# Side-chain replacements in a nanobody against TrmO

The target was the bacterial tRNA (N6-threonylcarbamoyladenosine(37)-N6)-methyltransferase TrmO.

Target sequence: MIKFSEIGKAMTEFESVDGVPLQGYGISDSRGTIVLFDDYAEGLQDIEGFSHLYLLFHLHRSNNHSLKVKPFLDTQERGVFATRSPRRPNPLGLTIVQLERREGNVLHVRGLDLLNGTPIIDIKPYIQAFDNVQGTRDGWYLQGMNPHQTLSDERFK

Starting nanobody, numbered sequentially rather than by an antibody scheme: EVQLVESGGGLVQPGRSLTLSCAASGFTISSYNVGWYRQAPGKQRELVAAIVLGGTRYADSVKGRFTISRDNAKNSIYLQMNSLRPEDTALYYCAIAPIRRSYGPEDGDLVDWGQGTQVTVSS

Predicted complex (target, then binder):
């Protein structure tokens, strides 16, 4: 058995999934805060030197799982690990936020699209020298894209 | 307030055509994944067609007959249905998935559904 401790909470305006604004392709400017519990606050020493942070969080509203899922707007089943579906064996999420400032145990961030009260499990700095992977493939997310020239995506006009 | 309103359904004979429309309000559809689902009596809701970042997707049963499109200036999504068959009879729903970086694509639990528009194909 593997156990993790909640170290803090995401505080946002989003009280339910229905209330979260629809957002375009993967980008959010929503602001919020990450509030660490007092016992962990000294772990934030030097955090201000980083512009971007990983958040590991609990998908606390998920109550079931499957190893194969059919993602919304998809015709095919996918292995759950080839998706970001919350219906996974360990309901953990991973995201990146931009740190704007720190006030004690409170981090003010941008790009925070989590539900209000989402448990935070861990925080790690984004380090460009290690983490900026280029020349990648996006798997089934981009397989329908062709030709590029007809190379513009007319489906979004 | 986000709303999706479907229209354009009706009773038609096999082989005829219909165009379904979905008007969106309260947000701009231009950068979103969009699609059409249908549900026939006694069956599960199924994807008919979608426009997503990775391309356009169609159920095998409608390929070559149906075409999904969008008009960003009118904030609307369309489904052109040609060569209609009795098995296309269903309640058709427009869908826009919430796209969040932190939560991957979800099943239908996280989708606002409209009331749908009925398409009935019979002689």
């Amino acid at each position: 058995m593997i156990k993790f401790s909640e170290i803090g909470k995401a505080m946002t305006e989003f009280e339910s999934v229905d209330g979260v604004p629809l957002q375009g392709y993967g980008i959010s400017d929503s602001r919020g805060t990450i509030v660490l519990f007092d016992d962990y606050a000294e772990g934030l020493q030097d955090i201000e030197g980083f512009s971007h942070l990983y958040l590991l969080f609990h998908l606390h509203r998920s109550n079931n799982h499957s190893l194969k899922v059919k993602p919304f707007l998809d015709t095919q089943e996918r292995g759950v690990f080839a998706t970001r579906s919350p219906r996974r064996p360990n309901p953990l999420g991973l995201t990146i936020v931009q740190l704007e400032r720190r006030e004690g145990n409170v981090l003010h961030v941008r790009g925070l699209d989590l539900l209000n009260g989402t448990p935070i499990i861990d925080i790690k700095p984004y380090i460009q020298a290690f983490d900026n992977v280029q020349g990648t493939r996006d798997g089934w997310y981009l397989q329908g894209m062709n030709p590029h020239q007809t190379l513009s995506d007319e489906r979004f006009k | 307030e986000v709303q999706l309103v479907e229209s354009g359904g009706g009773l038609v004979q096999p082989g005829r055509s219909l165009t379904l429309s979905c008007a969106a309000s309260g947000f701009t559809i231009s950068s979103y994944n969009v699609g059409w689902y249908r549900q026939a009596p006694g069956k599960q809701r199924e994807l008919v067609a979608a426009i997503v970042l990775g391309g356009t997707r169609y159920a095998d049963s409608v390929k070559g007959r149906f075409t999904i499109s969008r008009d960003n200036a009118k904030n609307s999504i369309y489904l052109q249905m040609n060569s209609l068959r009795p098995e296309d009879t269903a309640l058709y729903y427009c869908a826009i998935a919430p796209i969040r970086r932190s939560y991957g694509p979800e099943d239908g639990d996280l989708v606002d559904w409209g009331q749908g528009t009925q398409v009935t194909v019979s002689s």

Every structure and binding outcome described here was computed, and none was measured.

## Design 1: Asp107→Glu

Asp107, in the binder's CDR3 loop, formed a salt bridge with target Arg87. Compared with the starting nanobody, the binder carrying Asp107→Glu showed essentially no change in predicted affinity, so the start remained the running best.

Glu107 left Arg87 and rested against target Phe72. One contact may have compensated for the other.

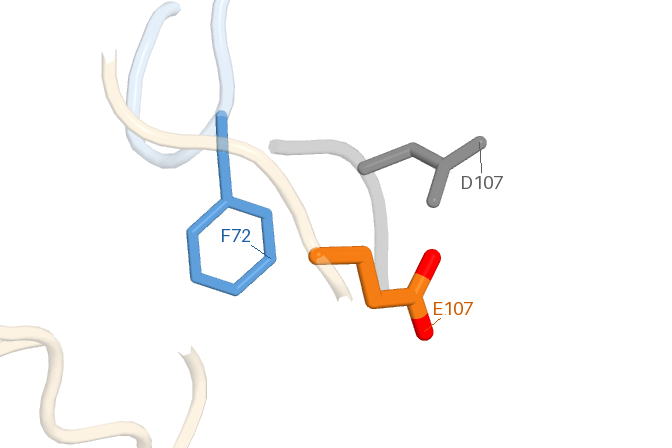
Asp107→Glu near target Phe72, with the old binder overlaid on the new pose, the old side chain gray, the new one orange and the target blue. Dashes in these pictures mark polar contacts in a single prediction; the text follows the consensus of the predictions, so the two can differ.

## Design 2: Thr56→Asp

Thr56, in the binder's CDR2, only grazed target Arg155. The Thr56→Asp variant was predicted to engage the target more strongly than the running best did, and it was carried forward.

Asp56 formed a salt bridge with Arg155. Placing a negative charge where a neutral side chain had sat beside a positive one probably explained the gain, although other contacts also shifted.

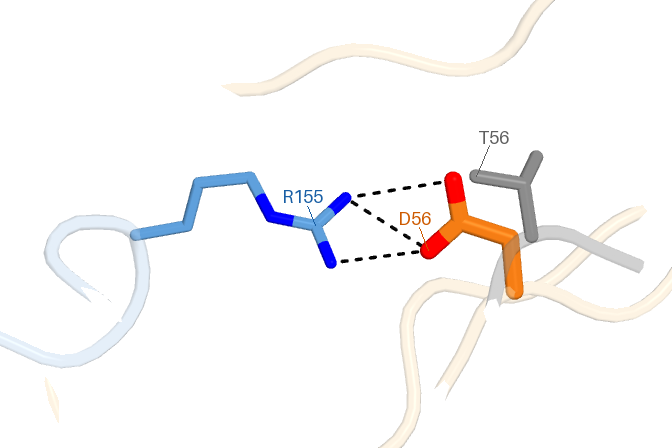
Thr56→Asp beside target Arg155.

## Design 3: Arg101→Glu

In CDR3, Arg101 hydrogen-bonded through its side chain to the backbone of target Ile96 and Gly111, and through its own backbone to target Arg84 and Asp113. Modelled engagement by the Arg101→Glu variant persisted almost unchanged, and the replacement was not kept.

Glu101 retained only the backbone bond to Arg84. The pose shifted and binder Asp107 gained a salt bridge with target Arg87, which may have offset the losses.

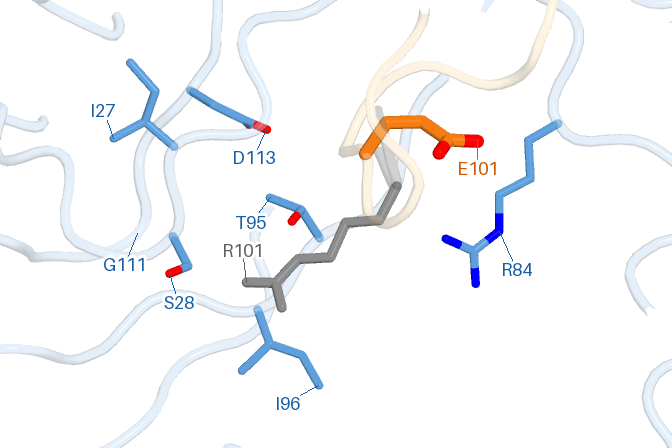
Arg101→Glu among target Arg84, Ile96, Gly111 and Asp113.

## Design 4: Gly108→Leu

Gly108 of CDR3 lay just within reach of target Val17. Relative to the running best, Gly108→Leu was predicted to bind about the same, so glycine stayed.

Leu108 found no lasting partner on the target. A hydrophobic side chain generally helps when it is buried, and this one apparently was not.

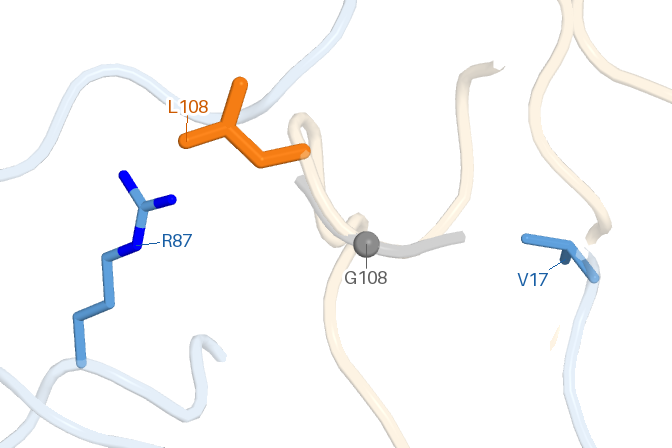
Gly108→Leu with target Val17 and Arg87.

## Design 5: Asp109→Glu

Binder Asp109 also brushed target Val17. The binder carrying Asp109→Glu showed no real change in computed affinity from the running best and was set aside.

Glu109 made the same marginal contact. Extending the acid by one carbon seemingly brought no new partner within reach.

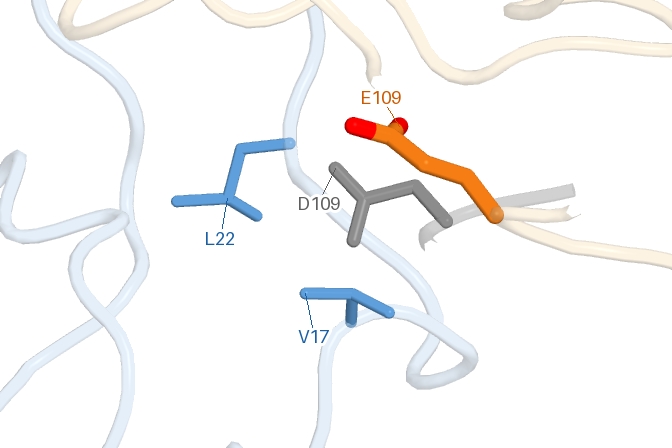
Asp109→Glu with target Val17 and Leu22.

## Design 6: Leu53→Phe

Leu53 of CDR2 rested against target Thr150 and Phe156. The Leu53→Phe variant was expected to engage the target about as strongly as the running best did, and leucine was retained.

Phe53 kept both contacts and added target Ile27, but binder Arg57 lost contacts with target Leu73, Asp74 and Trp140. The gain and losses may have cancelled.

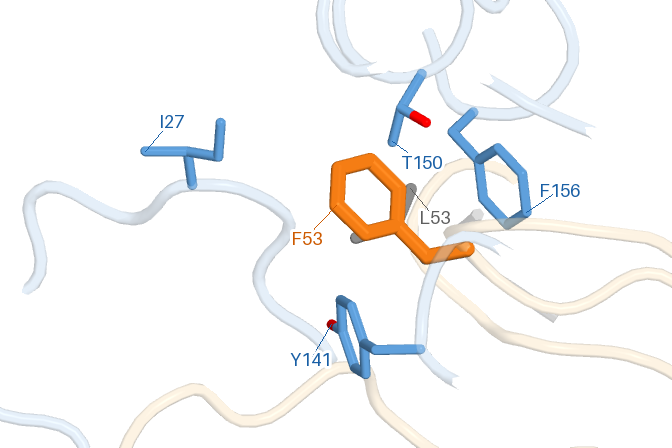
Leu53→Phe among target Ile27, Thr150 and Phe156.

## Design 7: Glu106→Asp

Glu106 of CDR3 lay against target Pro86. Predicted engagement held steady with Glu106→Asp, leaving the running best in place.

Asp106 still reached Pro86, suggesting that this contact did not require the longer side chain.

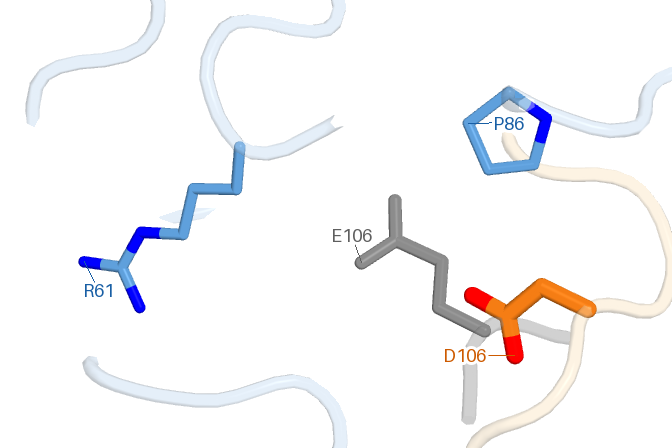
Glu106→Asp with target Arg61 and Pro86.

## Design 8: Asp109→Met

This replacement removed the charge of binder Asp109, which only skimmed target Val17. Relative to the running best, Asp109→Met was computed to bind about equally well and was not adopted.

Met109 settled against target Phe72, while binder Pro105 and Leu110 lost contact with that ring. Phe72 seemed to have simply exchanged partners.

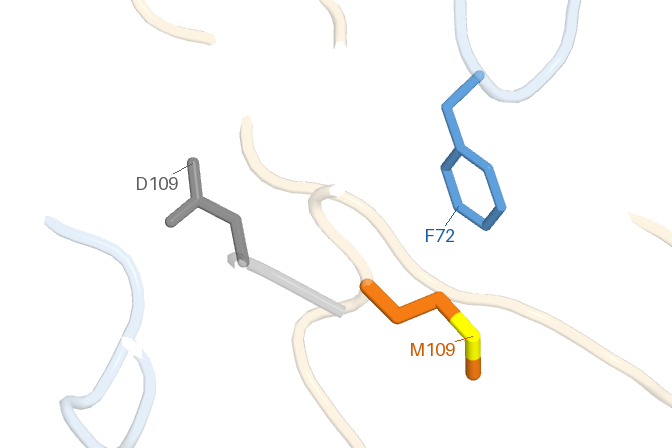
Asp109→Met near target Phe72, with the old binder overlaid on the new pose.

## Design 9: Tyr103→Glu

Tyr103 of CDR3 nestled against target Phe57, Leu59 and Leu114 and hydrogen-bonded to the backbone of target Leu115. In comparison to the running best, the binder carrying Tyr103→Glu showed little change in predicted affinity, and tyrosine stayed.

Glu103 touched target Phe57 and Arg84, and binder Asp107 gained a salt bridge with target Arg87. These contacts with positively charged residues may have made up for the lost hydrophobic packing.

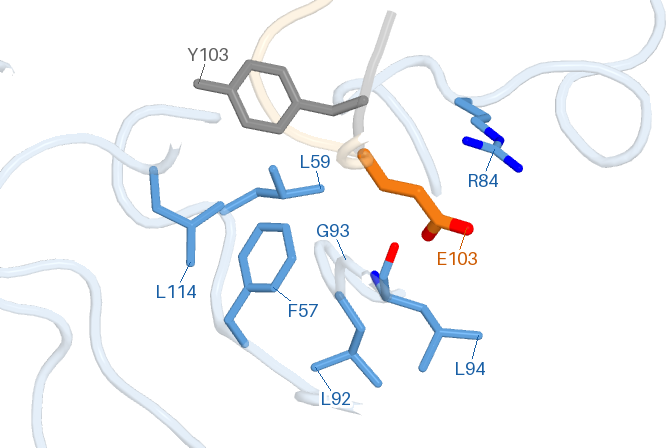
Tyr103→Glu among target Phe57, Leu59, Arg84 and Leu114.

## Design 10: Gly54→Ser

Gly54 of CDR2 lightly touched target Tyr141, Leu142, Gln143, Met145 and Thr150. The Gly54→Ser variant was predicted to engage the target less strongly than the running best did and was dropped.

Ser54 hydrogen-bonded to the backbone of Tyr141, but binder Tyr32 and Leu47 lost contacts elsewhere. Even a small side chain so near the target loop may have nudged the binder, costing more than the new bond supplied.

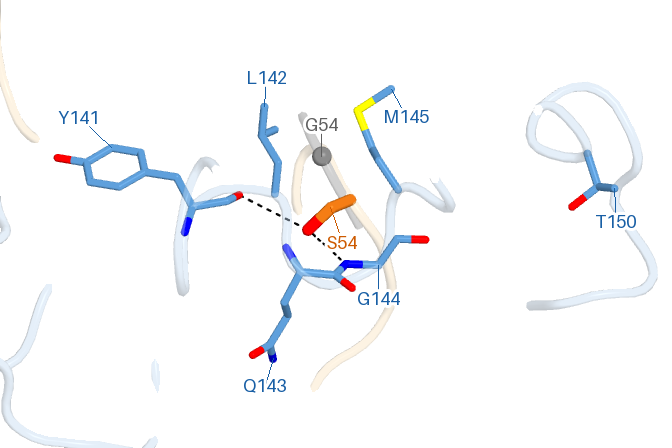
Gly54→Ser beside target Tyr141 through Met145 and Thr150.

## Design 11: Gly104→Asp

Gly104 of CDR3 shared a backbone-to-backbone hydrogen bond with target Arg84. Modelled engagement by the Gly104→Asp variant intensified greatly, and this binder, also carrying Asp56, became the running best.

Asp104 preserved that bond and added hydrogen bonds to the backbone of target Arg84 and Ser85 and to target Tyr141, fitting closely against each. Binder Glu106 also gained a salt bridge with target Arg87, although binder Tyr32 lost contacts. The short carboxylate, a good hydrogen-bond acceptor, probably anchored the loop to groups that glycine could not reach.

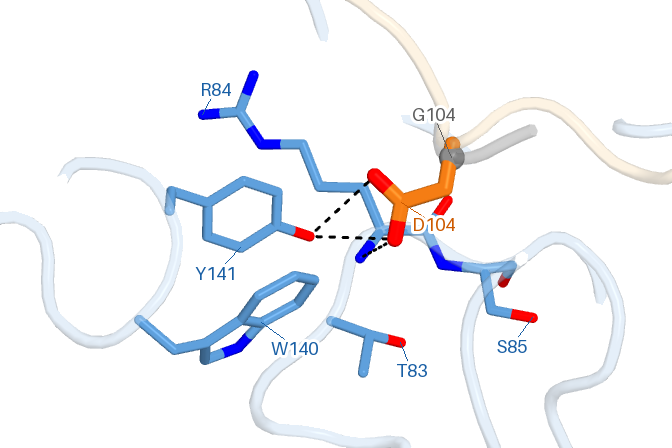
Gly104→Asp among target Arg84, Ser85 and Tyr141.

## Design 12: Arg101→Phe

The side chain of binder Arg101 now hydrogen-bonded to the backbone of target Gly26, Ile96 and Gly111. Relative to the running best, Arg101→Phe was predicted to bind much the same and was not kept.

Phe101 gave up those bonds and leaned on target Ile27, while its backbone still held target Arg84 and Asp113. Together with the glutamate result, this suggested that the backbone mattered more here than the side chain.

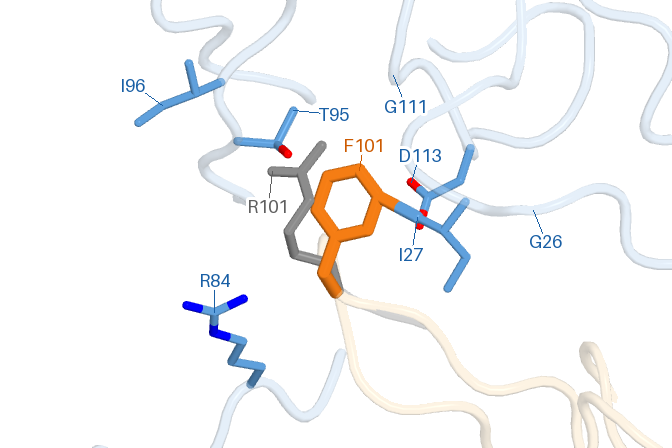
Arg101→Phe among target Ile27, Arg84, Ile96 and Asp113.

## Design 13: Tyr103→Met

Binder Tyr103 still lay against target Phe57, Leu59 and Leu114. Compared with the running best, the binder carrying Tyr103→Met showed a large loss of predicted affinity and was discarded.

Met103 left that patch and merely grazed target Phe72. The pose shifted, and binder Arg101 lost its bonds to target Ile96 and Gly111. Glutamate had been tolerated while staying on Phe57, so occupying this site may have mattered more than having a ring, though that comparison preceded Asp104.

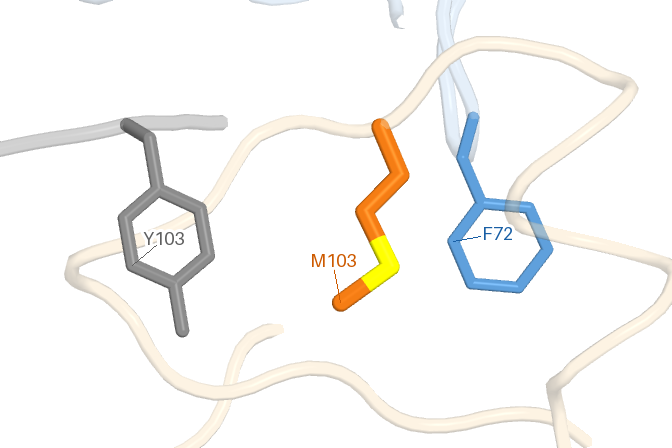
Tyr103→Met near target Phe72, with the old binder overlaid on the new pose.

## Design 14: Arg100→Lys

Arg100 of CDR3 hydrogen-bonded to the backbone of target Asp18 and Asp113. The Arg100→Lys variant was computed to engage the target more strongly than the running best did, and it took that design's place.

Lys100 kept only the bond to Asp113 and also packed against that residue. The slimmer positive side chain may have fitted better, but the contacts did not clearly explain the gain.

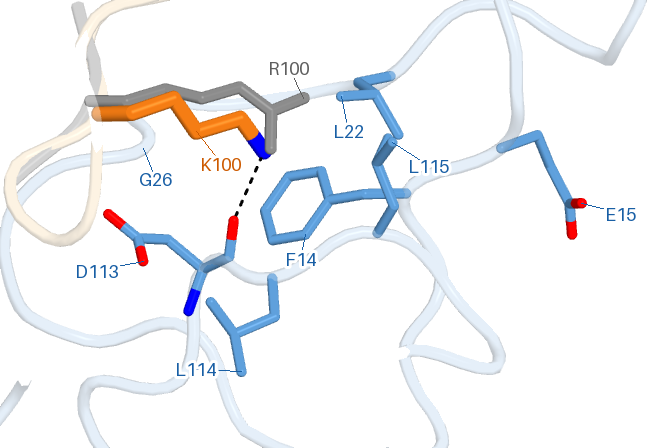
Arg100→Lys with target Phe14, Leu22, Asp113 and Leu115.

## Design 15: Asp109→Phe

Binder Asp109 still made only glancing contact with target Val17. Predicted engagement by the Asp109→Phe variant waned, and the running best stood.

Phe109 reached target Tyr25 and Leu115, but binder Lys100 lost its hold on target Asp113, and binder Ile51 parted from target Arg155. Since flexible glutamate and methionine had been tolerated in an earlier background, the rigid ring may have disturbed more useful contacts.

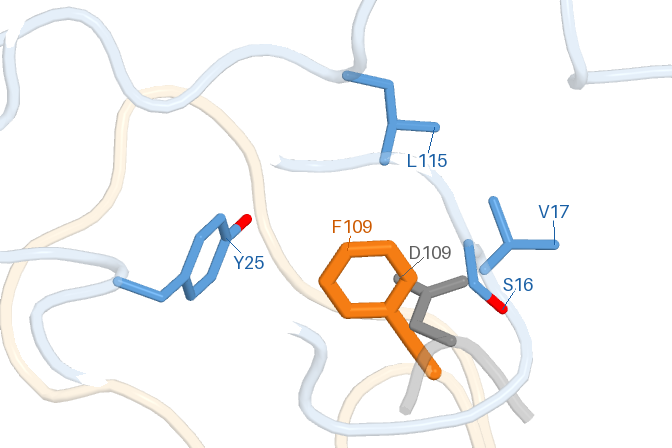
Asp109→Phe with target Val17, Tyr25 and Leu115.

## What the predictions favored

The best design overall carried Thr56→Asp, Gly104→Asp and Arg100→Lys, and its predicted binding was far stronger than that of the start.

Final sequence: EVQLVESGGGLVQPGRSLTLSCAASGFTISSYNVGWYRQAPGKQRELVAAIVLGGDRYADSVKGRFTISRDNAKNSIYLQMNSLRPEDTALYYCAIAPIKRSYDPEDGDLVDWGQGTQVTVSS

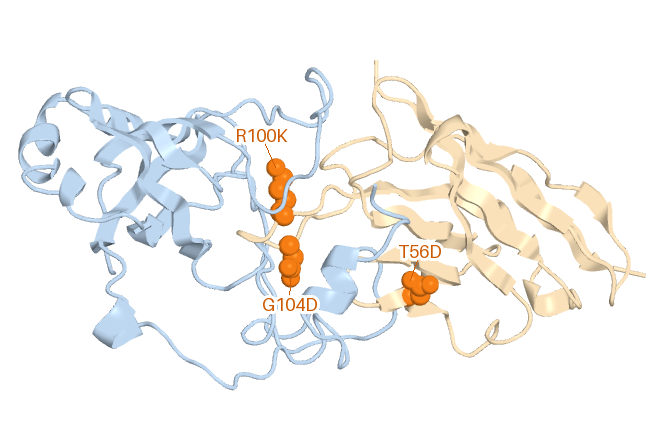
The final complex, with the target pale blue, the binder pale orange and the side chains that differ from the start as orange spheres.

CDR3 carried much of the modelled interface. The predictions favored aspartate at binder position 104 for hydrogen bonding to target Arg84, Ser85 and Tyr141, and lysine over arginine at 100 beside target Asp113. At 103 they favored a side chain that stayed against target Phe57, as tyrosine and glutamate did. In CDR2 they favored an acid at 56 facing target Arg155, and glycine at 54. Binder framework residues Tyr37, Leu47 and Trp113 covered target Phe72 and Leu73 but were never varied.

Binder positions 53, 101, 106, 107 and 108 accepted the replacements tried without benefit. The predictions argued against serine at 54, phenylalanine at 109 and especially methionine at 103. A new contact was not enough by itself, and had to be weighed against what the rest of the interface gave up.